# Designing an antibody against ribosomal protein uS7

The starting design is an antibody Fv whose loops lie across helical, strand and loop regions of its target, small ribosomal subunit protein uS7.

Target: MRKGSPKKRTLLPDPKYKDTLVTRFVNNLMKGGKKNLAYDIFYSAVDIVGDKTGESGLEVWKKALSNVFPSVEVKRRRVGGATLQVPIEVRPERRISLGIKWMLEQARLRGEKTMQERLAYEIIAASQGEGKSVKKKADMHKMAESNRAFSHFKI

Starting design: VH: EVQLVESGGGLVRPGRSLRLSCTVSGFTFSDIFISWVRQAPGKGLEWISFILIKELGYTKEYAASVKGRFTISRDDSKNIAYLQMNSLKTEDTAVYYCTRLKPGQGGFPNQLYMDVWGQGTTVTVSS VL: DIQMTQSPSSLSASVGDRVTITCRTSQDIFKYLAWYQQKPGKAPKLLIFDASTLQTGVPSRFSGSGSGTVFTLTISSLQPEDFAAYYCQQHFRAPYTFGQGTRLEIK

Heavy and light chain residues carry the prefixes H: and L:, target residues carry none, and numbering is sequential along each chain. CDR-H3 sits in the middle of the interface, reaching both the strand residues Leu84 and Gln85 and the helical stretch from Met143 to Phe150. CDR-H2 rests on Val79 and Phe150, while light chain aromatics cover Lys142 and Met143.

Every structure and binding outcome here comes from computational prediction, and none has been measured. Each variant is compared with the parent, the best design up to that point.

## H:D31V, H:N110K, L:F92K and L:R93W

What happens when these changes redistribute charge across three loops? The variant is predicted to bind more weakly.

In the parent, H:Asn110 hydrogen-bonds with Ser146 and Asn147, and L:Phe92 lies against Lys142 and Met143. H:Asp31 meets Gly80, and L:Arg93 meets Ser146. New lysines near Lys142 might be repelled, but the variant has no reliable placement and no change can be singled out.

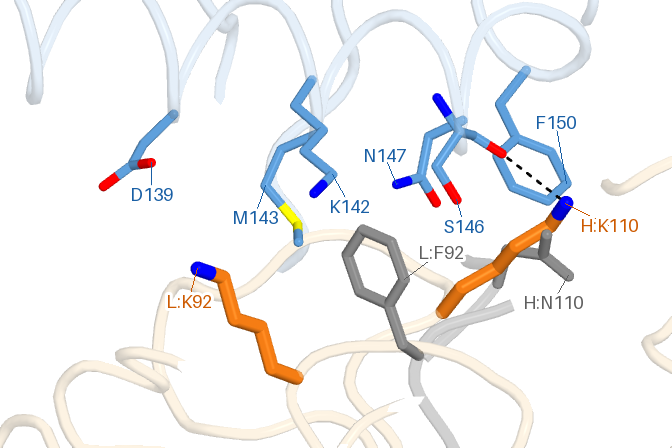
H:N110K and L:F92K near Lys142, Met143, Ser146 and Asn147, with old side chains gray, new ones orange and target residues blue. Here and below, any dashes link polar atoms that lie close in one sampled model; the description keeps to bonds found in a majority of the models.

## H:G57D

Does an aspartate in place of this CDR-H2 glycine matter? Predicted binding is essentially unchanged.

The glycine grazes Phe153, and the aspartate only brushes His152. Although L:Phe92 picks up contact with Ser146, the new carboxylate finds no firm partner. The parent stays.

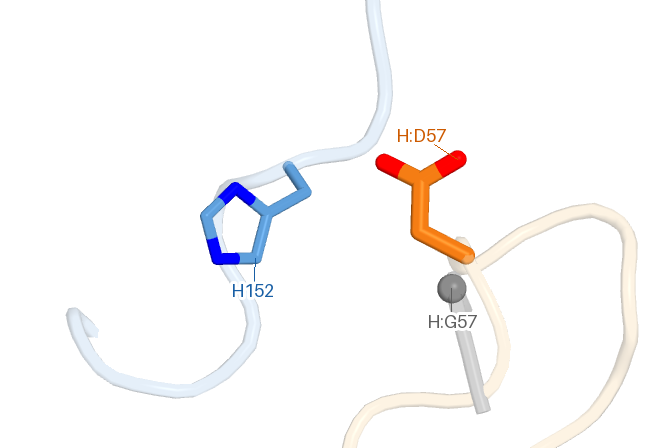
H:G57D beside the target's His152.

## H:L52F, H:N110T, L:D28Q and L:F30P

How does the interface take changes in CDR-H2, CDR-H3 and CDR-L1 together? The modelled interface deteriorates sharply.

The parent's H:Leu52 sits against Phe150, L:Phe30 covers Asp139, Lys142 and Met143, and L:Asp28 skims Lys142. Proline offers much less surface than phenylalanine, and threonine may be too short for H:Asn110's side-chain hydrogen bond. Either could contribute, though no dependable pose emerges.

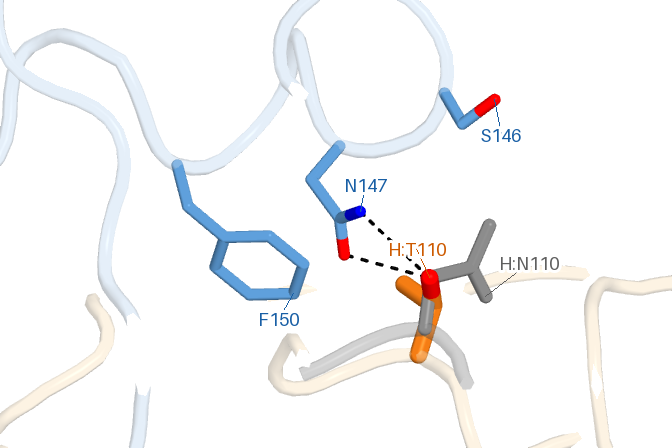
H:N110T with target residues Ser146, Asn147 and Phe150.

## H:I53S, H:G106Y, L:D28A and L:Y32V

Suppose three side chains shrink while a glycine grows into tyrosine: what follows? The combination is predicted to impair binding.

H:Ile53 ordinarily contacts Val79 and L:Tyr32 contacts Met143, so smaller replacements may leave these nonpolar groups less covered. H:Gly106 and L:Asp28 are peripheral, near Gln85 and Lys142 respectively. With the variant's position uncertain, the cause remains open.

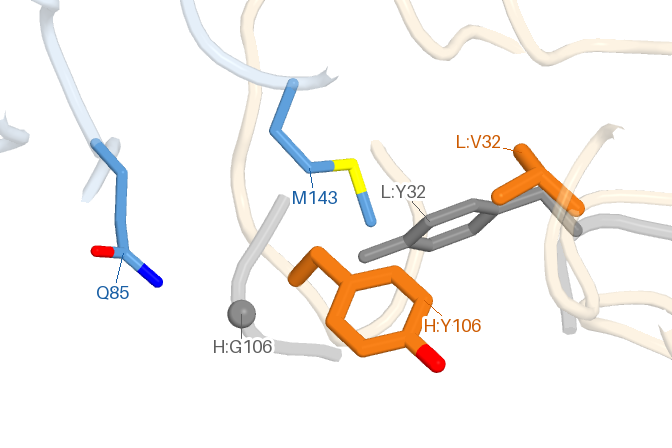
H:G106Y and L:Y32V with target residues Gln85 and Met143.

## H:Q111Y

Can tyrosine stand in for this CDR-H3 glutamine? The variant is predicted to bind more weakly.

H:Gln111 hydrogen-bonds to Ser146. Tyrosine also has a polar tip, but its rigid ring probably cannot put that tip where the flexible glutamine puts its amide. No trustworthy pose is available to check this.

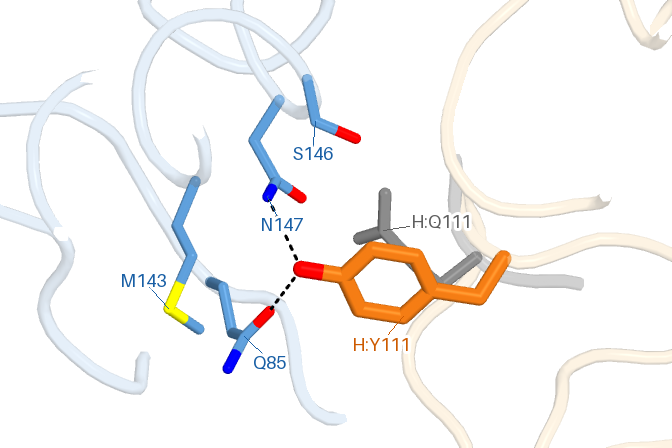
H:Q111Y among target residues Gln85, Met143, Ser146 and Asn147.

## H:L52E

What does glutamate do in place of this CDR-H2 leucine? It is predicted to impair binding severely.

Leucine gives Phe150 a nonpolar partner. A carboxylate there would have to shed water with little compensation, a plausible reason why the variant finds no convincing placement.

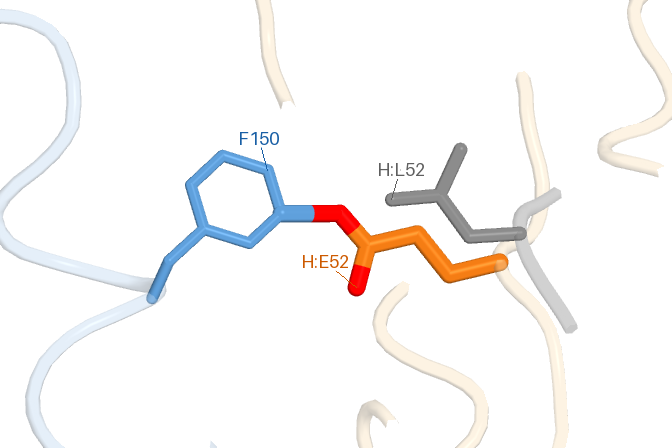
H:L52E next to the target's Phe150.

## H:F108I

Is one hydrophobic side chain as good as another in CDR-H3? With isoleucine, the variant is predicted to bind far more weakly.

H:Phe108 bridges Val74, Gln85 and Pro87 on one side and Met143, Ala144 and Asn147 on the other. The variant's pose is unresolved, but a shorter, branched side chain probably cannot span that space. All subsequent comparisons still start from a parent with phenylalanine here.

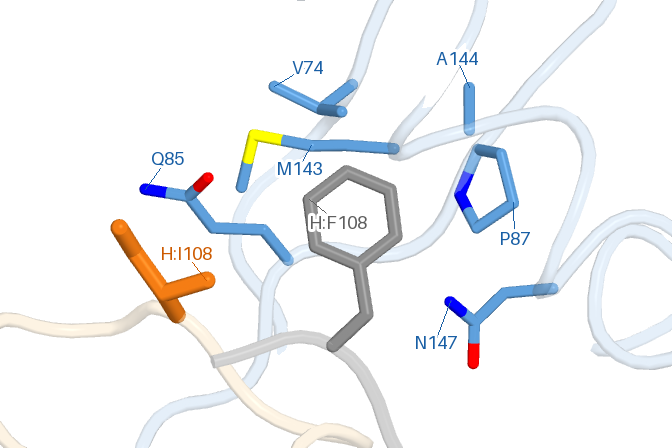
H:F108I laid onto the parent's pose, among Val74, Gln85, Met143 and Asn147.

## L:H91Y

What comes of exchanging histidine for tyrosine in CDR-L3? The change is predicted to improve binding, and this variant becomes the parent.

Neither residue touches the target consistently, so the differences lie elsewhere. H:Leu56 gains Leu84, H:Asn110 gains Phe150 and H:Gln111 gains Met143, while H:Glu55 loses Val79 and H:Phe108 loses Pro87. The tyrosine may act indirectly, adjusting how the neighbouring loops sit.

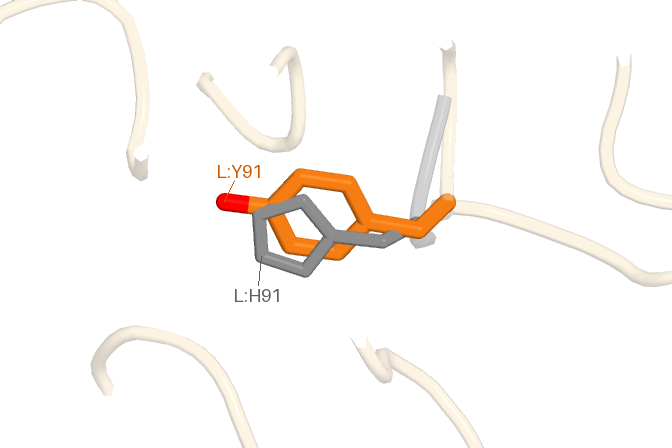
L:H91Y, with no target residue close enough to be drawn.

## H:F33W, H:G57D, H:P103L and L:R93S

Where does the design go when the aspartate returns with three other changes? The modelled interface improves, and all four are carried forward with L:H91Y.

H:Phe33 only grazes Leu84, whereas the larger tryptophan packs against it. H:Leu103 keeps the proline's contact with that same leucine. H:Asp57 now hydrogen-bonds to His152 and rests on Phe153, which the glycine hardly reaches. L:Ser93 brushes Ser146, replacing an arginine that has no steady contact in this parent.

L:Phe92 also gains a backbone hydrogen bond to Ser146, while H:Leu56 and H:Thr59 lose Phe150. Better enclosure of Leu84 is a reasonable explanation, but the credit belongs to the group. H:G57D alone made no clear difference in the earlier parent.

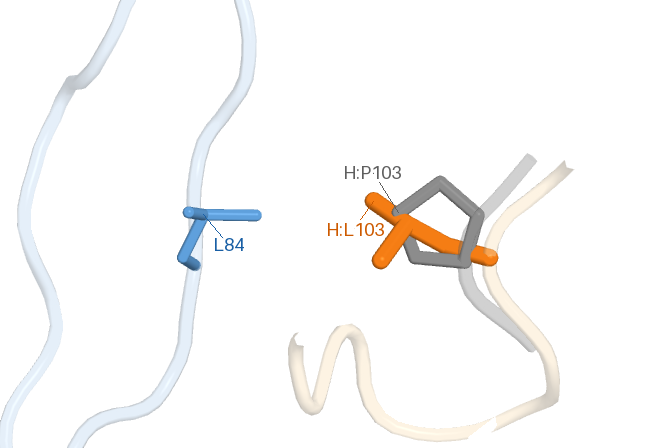
H:P103L beside the target's Leu84.

## H:G106R

What if this CDR-H3 glycine becomes arginine? The variant is predicted to bind much more weakly.

Both residues merely skim Gln85, yet H:Pro109 loses Asn147 and H:Gln111 loses Met143. Glycine permits backbone angles that other residues resist, so the loop's shape may depend on it. That would also fit the earlier variant containing H:G106Y.

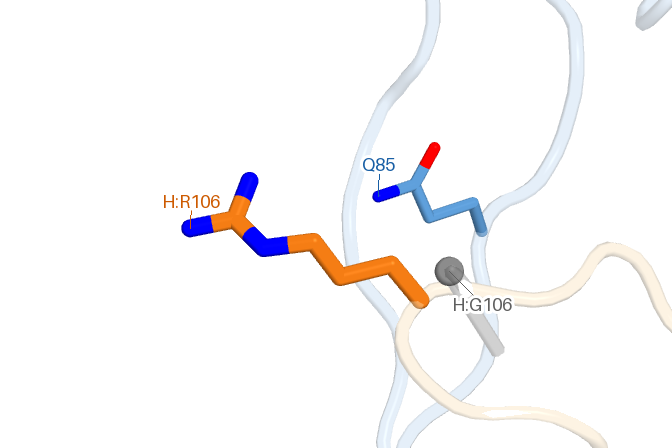
H:G106R near the target's Gln85.

## H:E55W

How does tryptophan fare in place of this CDR-H2 glutamate? The modelled interface deteriorates markedly.

Glutamate is back against Val79 in the current parent, and tryptophan keeps that contact. However, H:Leu56 loses Leu84, and L:Phe92 loses its backbone hydrogen bond to Ser146. The bulky ring may shift the antibody enough to disturb even distant contacts.

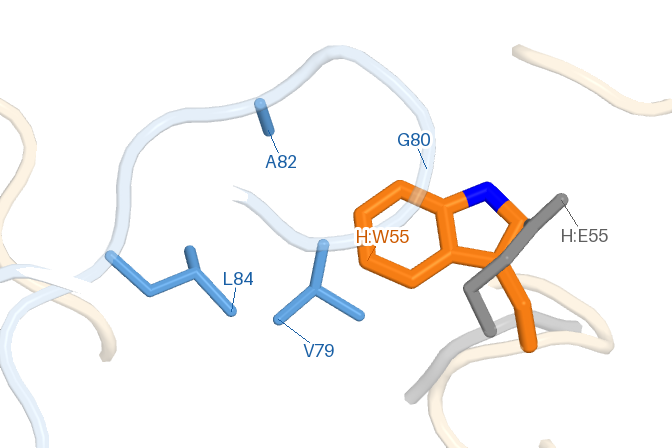
H:E55W with target residues Val79, Gly80, Ala82 and Leu84.

## H:P109L

Does CDR-H3 respond to trading this proline for leucine? It does: the change is predicted to impair binding.

Proline lies against Asn147 and Phe150. Leucine reaches Leu84, Phe150 and Phe153 and makes a backbone hydrogen bond to Asn147. H:Thr59 regains Phe150, and H:Phe108 adds Pro87 and Ala144.

Against those gains, H:Trp33 and H:Leu56 lose Leu84, and H:Leu52 loses Phe150. Leucine seems to displace its neighbours from their partners, and it gives up proline's restraint on the backbone.

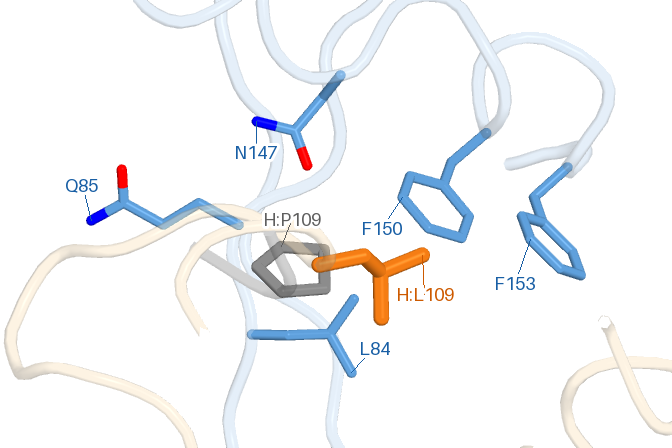
H:P109L among target residues Leu84, Asn147, Phe150 and Phe153.

## H:E55L, H:D57M, H:F108M and L:S93H

What is the effect of a set that turns two acids nonpolar and alters both CDR3 loops? Weaker binding is predicted.

H:Leu55 still meets Val79, and H:Met57 keeps Phe153 but lacks aspartate's hydrogen bond to His152. H:Met108 retains the phenylalanine's partners and adds Pro87 and Ala144. L:His93 sits more firmly on Ser146 than serine does, and H:Thr59 gains Phe150.

Meanwhile, H:Pro109 loses Asn147 and L:Phe92 loses its backbone bond to Ser146. The added packing may not repay the lost hydrogen bonds, although the changes cannot be judged separately.

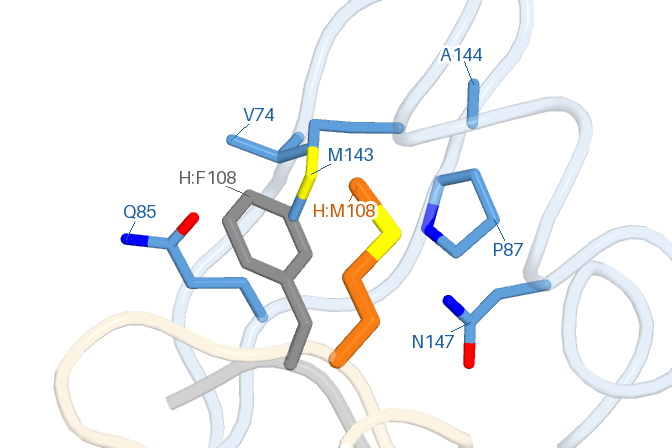
H:F108M among target residues Val74, Gln85, Pro87, Met143, Ala144 and Asn147.

## H:D57E, H:G107N, H:F108I and L:F30L

How do these changes, mostly between related residues, add up? They are predicted to impair binding greatly.

No reliable pose results. In the parent, H:Asp57 bonds to His152, H:Gly107 pairs backbone to backbone with Gln85, H:Phe108 bridges strand and helix, and L:Phe30 covers the helix around Lys142. H:F108I was very damaging alone in an earlier parent and may suffice to explain the outcome.

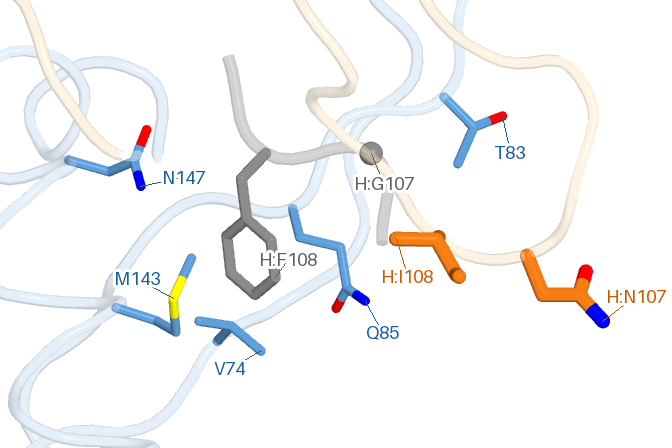
H:G107N and H:F108I laid onto the parent's pose, near Val74, Gln85, Met143 and Asn147.

## The final design

The best design carries H:F33W, H:G57D, H:P103L, L:H91Y and L:R93S. It is predicted to bind far more tightly than the start, although confidence in its modelled interface is only moderate.

Final design: VH: EVQLVESGGGLVRPGRSLRLSCTVSGFTFSDIWISWVRQAPGKGLEWISFILIKELDYTKEYAASVKGRFTISRDDSKNIAYLQMNSLKTEDTAVYYCTRLKLGQGGFPNQLYMDVWGQGTTVTVSS VL: DIQMTQSPSSLSASVGDRVTITCRTSQDIFKYLAWYQQKPGKAPKLLIFDASTLQTGVPSRFSGSGSGTVFTLTISSLQPEDFAAYYCQQYFSAPYTFGQGTRLEIK

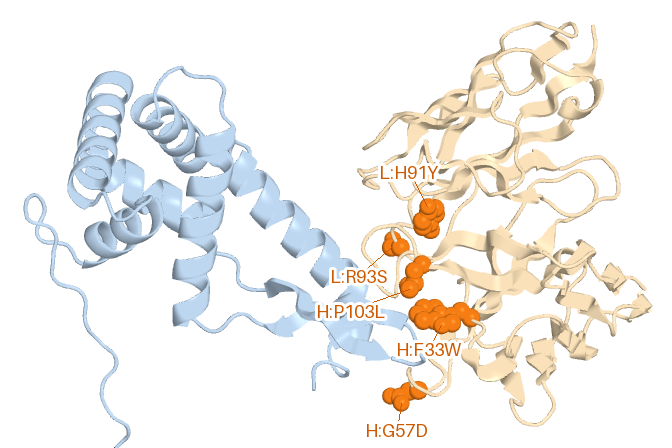
The final complex, target pale blue and binder pale orange, with side chains that differ from the start as orange spheres.

## What uS7 wants from a binder

The predictions favor a CDR-H3 that joins the target's strand and helix. That means an aromatic H:Phe108 between Val74 and Met143, a compact H:Pro109 against Phe150, and amides at H:Asn110 and H:Gln111 to bond with Ser146 and Asn147. H:Gly107 supplies backbone pairing with Gln85, and glycine is preferred at H:106.

Around this core, they favor nonpolar cover: H:Leu52 on Phe150; H:Trp33, H:Leu56 and H:Leu103 on Leu84; and L:Phe30, L:Tyr32 and L:Phe92 on Met143. H:Asp57 offers His152 a polar partner, though its individual benefit is unproven, and L:Tyr91 appears to help indirectly.

They disfavor a carboxylate at H:52, isoleucine at H:108, arginine at H:106, and extra bulk at H:55, H:109 or H:111. On this surface, new contacts can fail to improve predicted binding when they come at the expense of established packing and hydrogen bonds.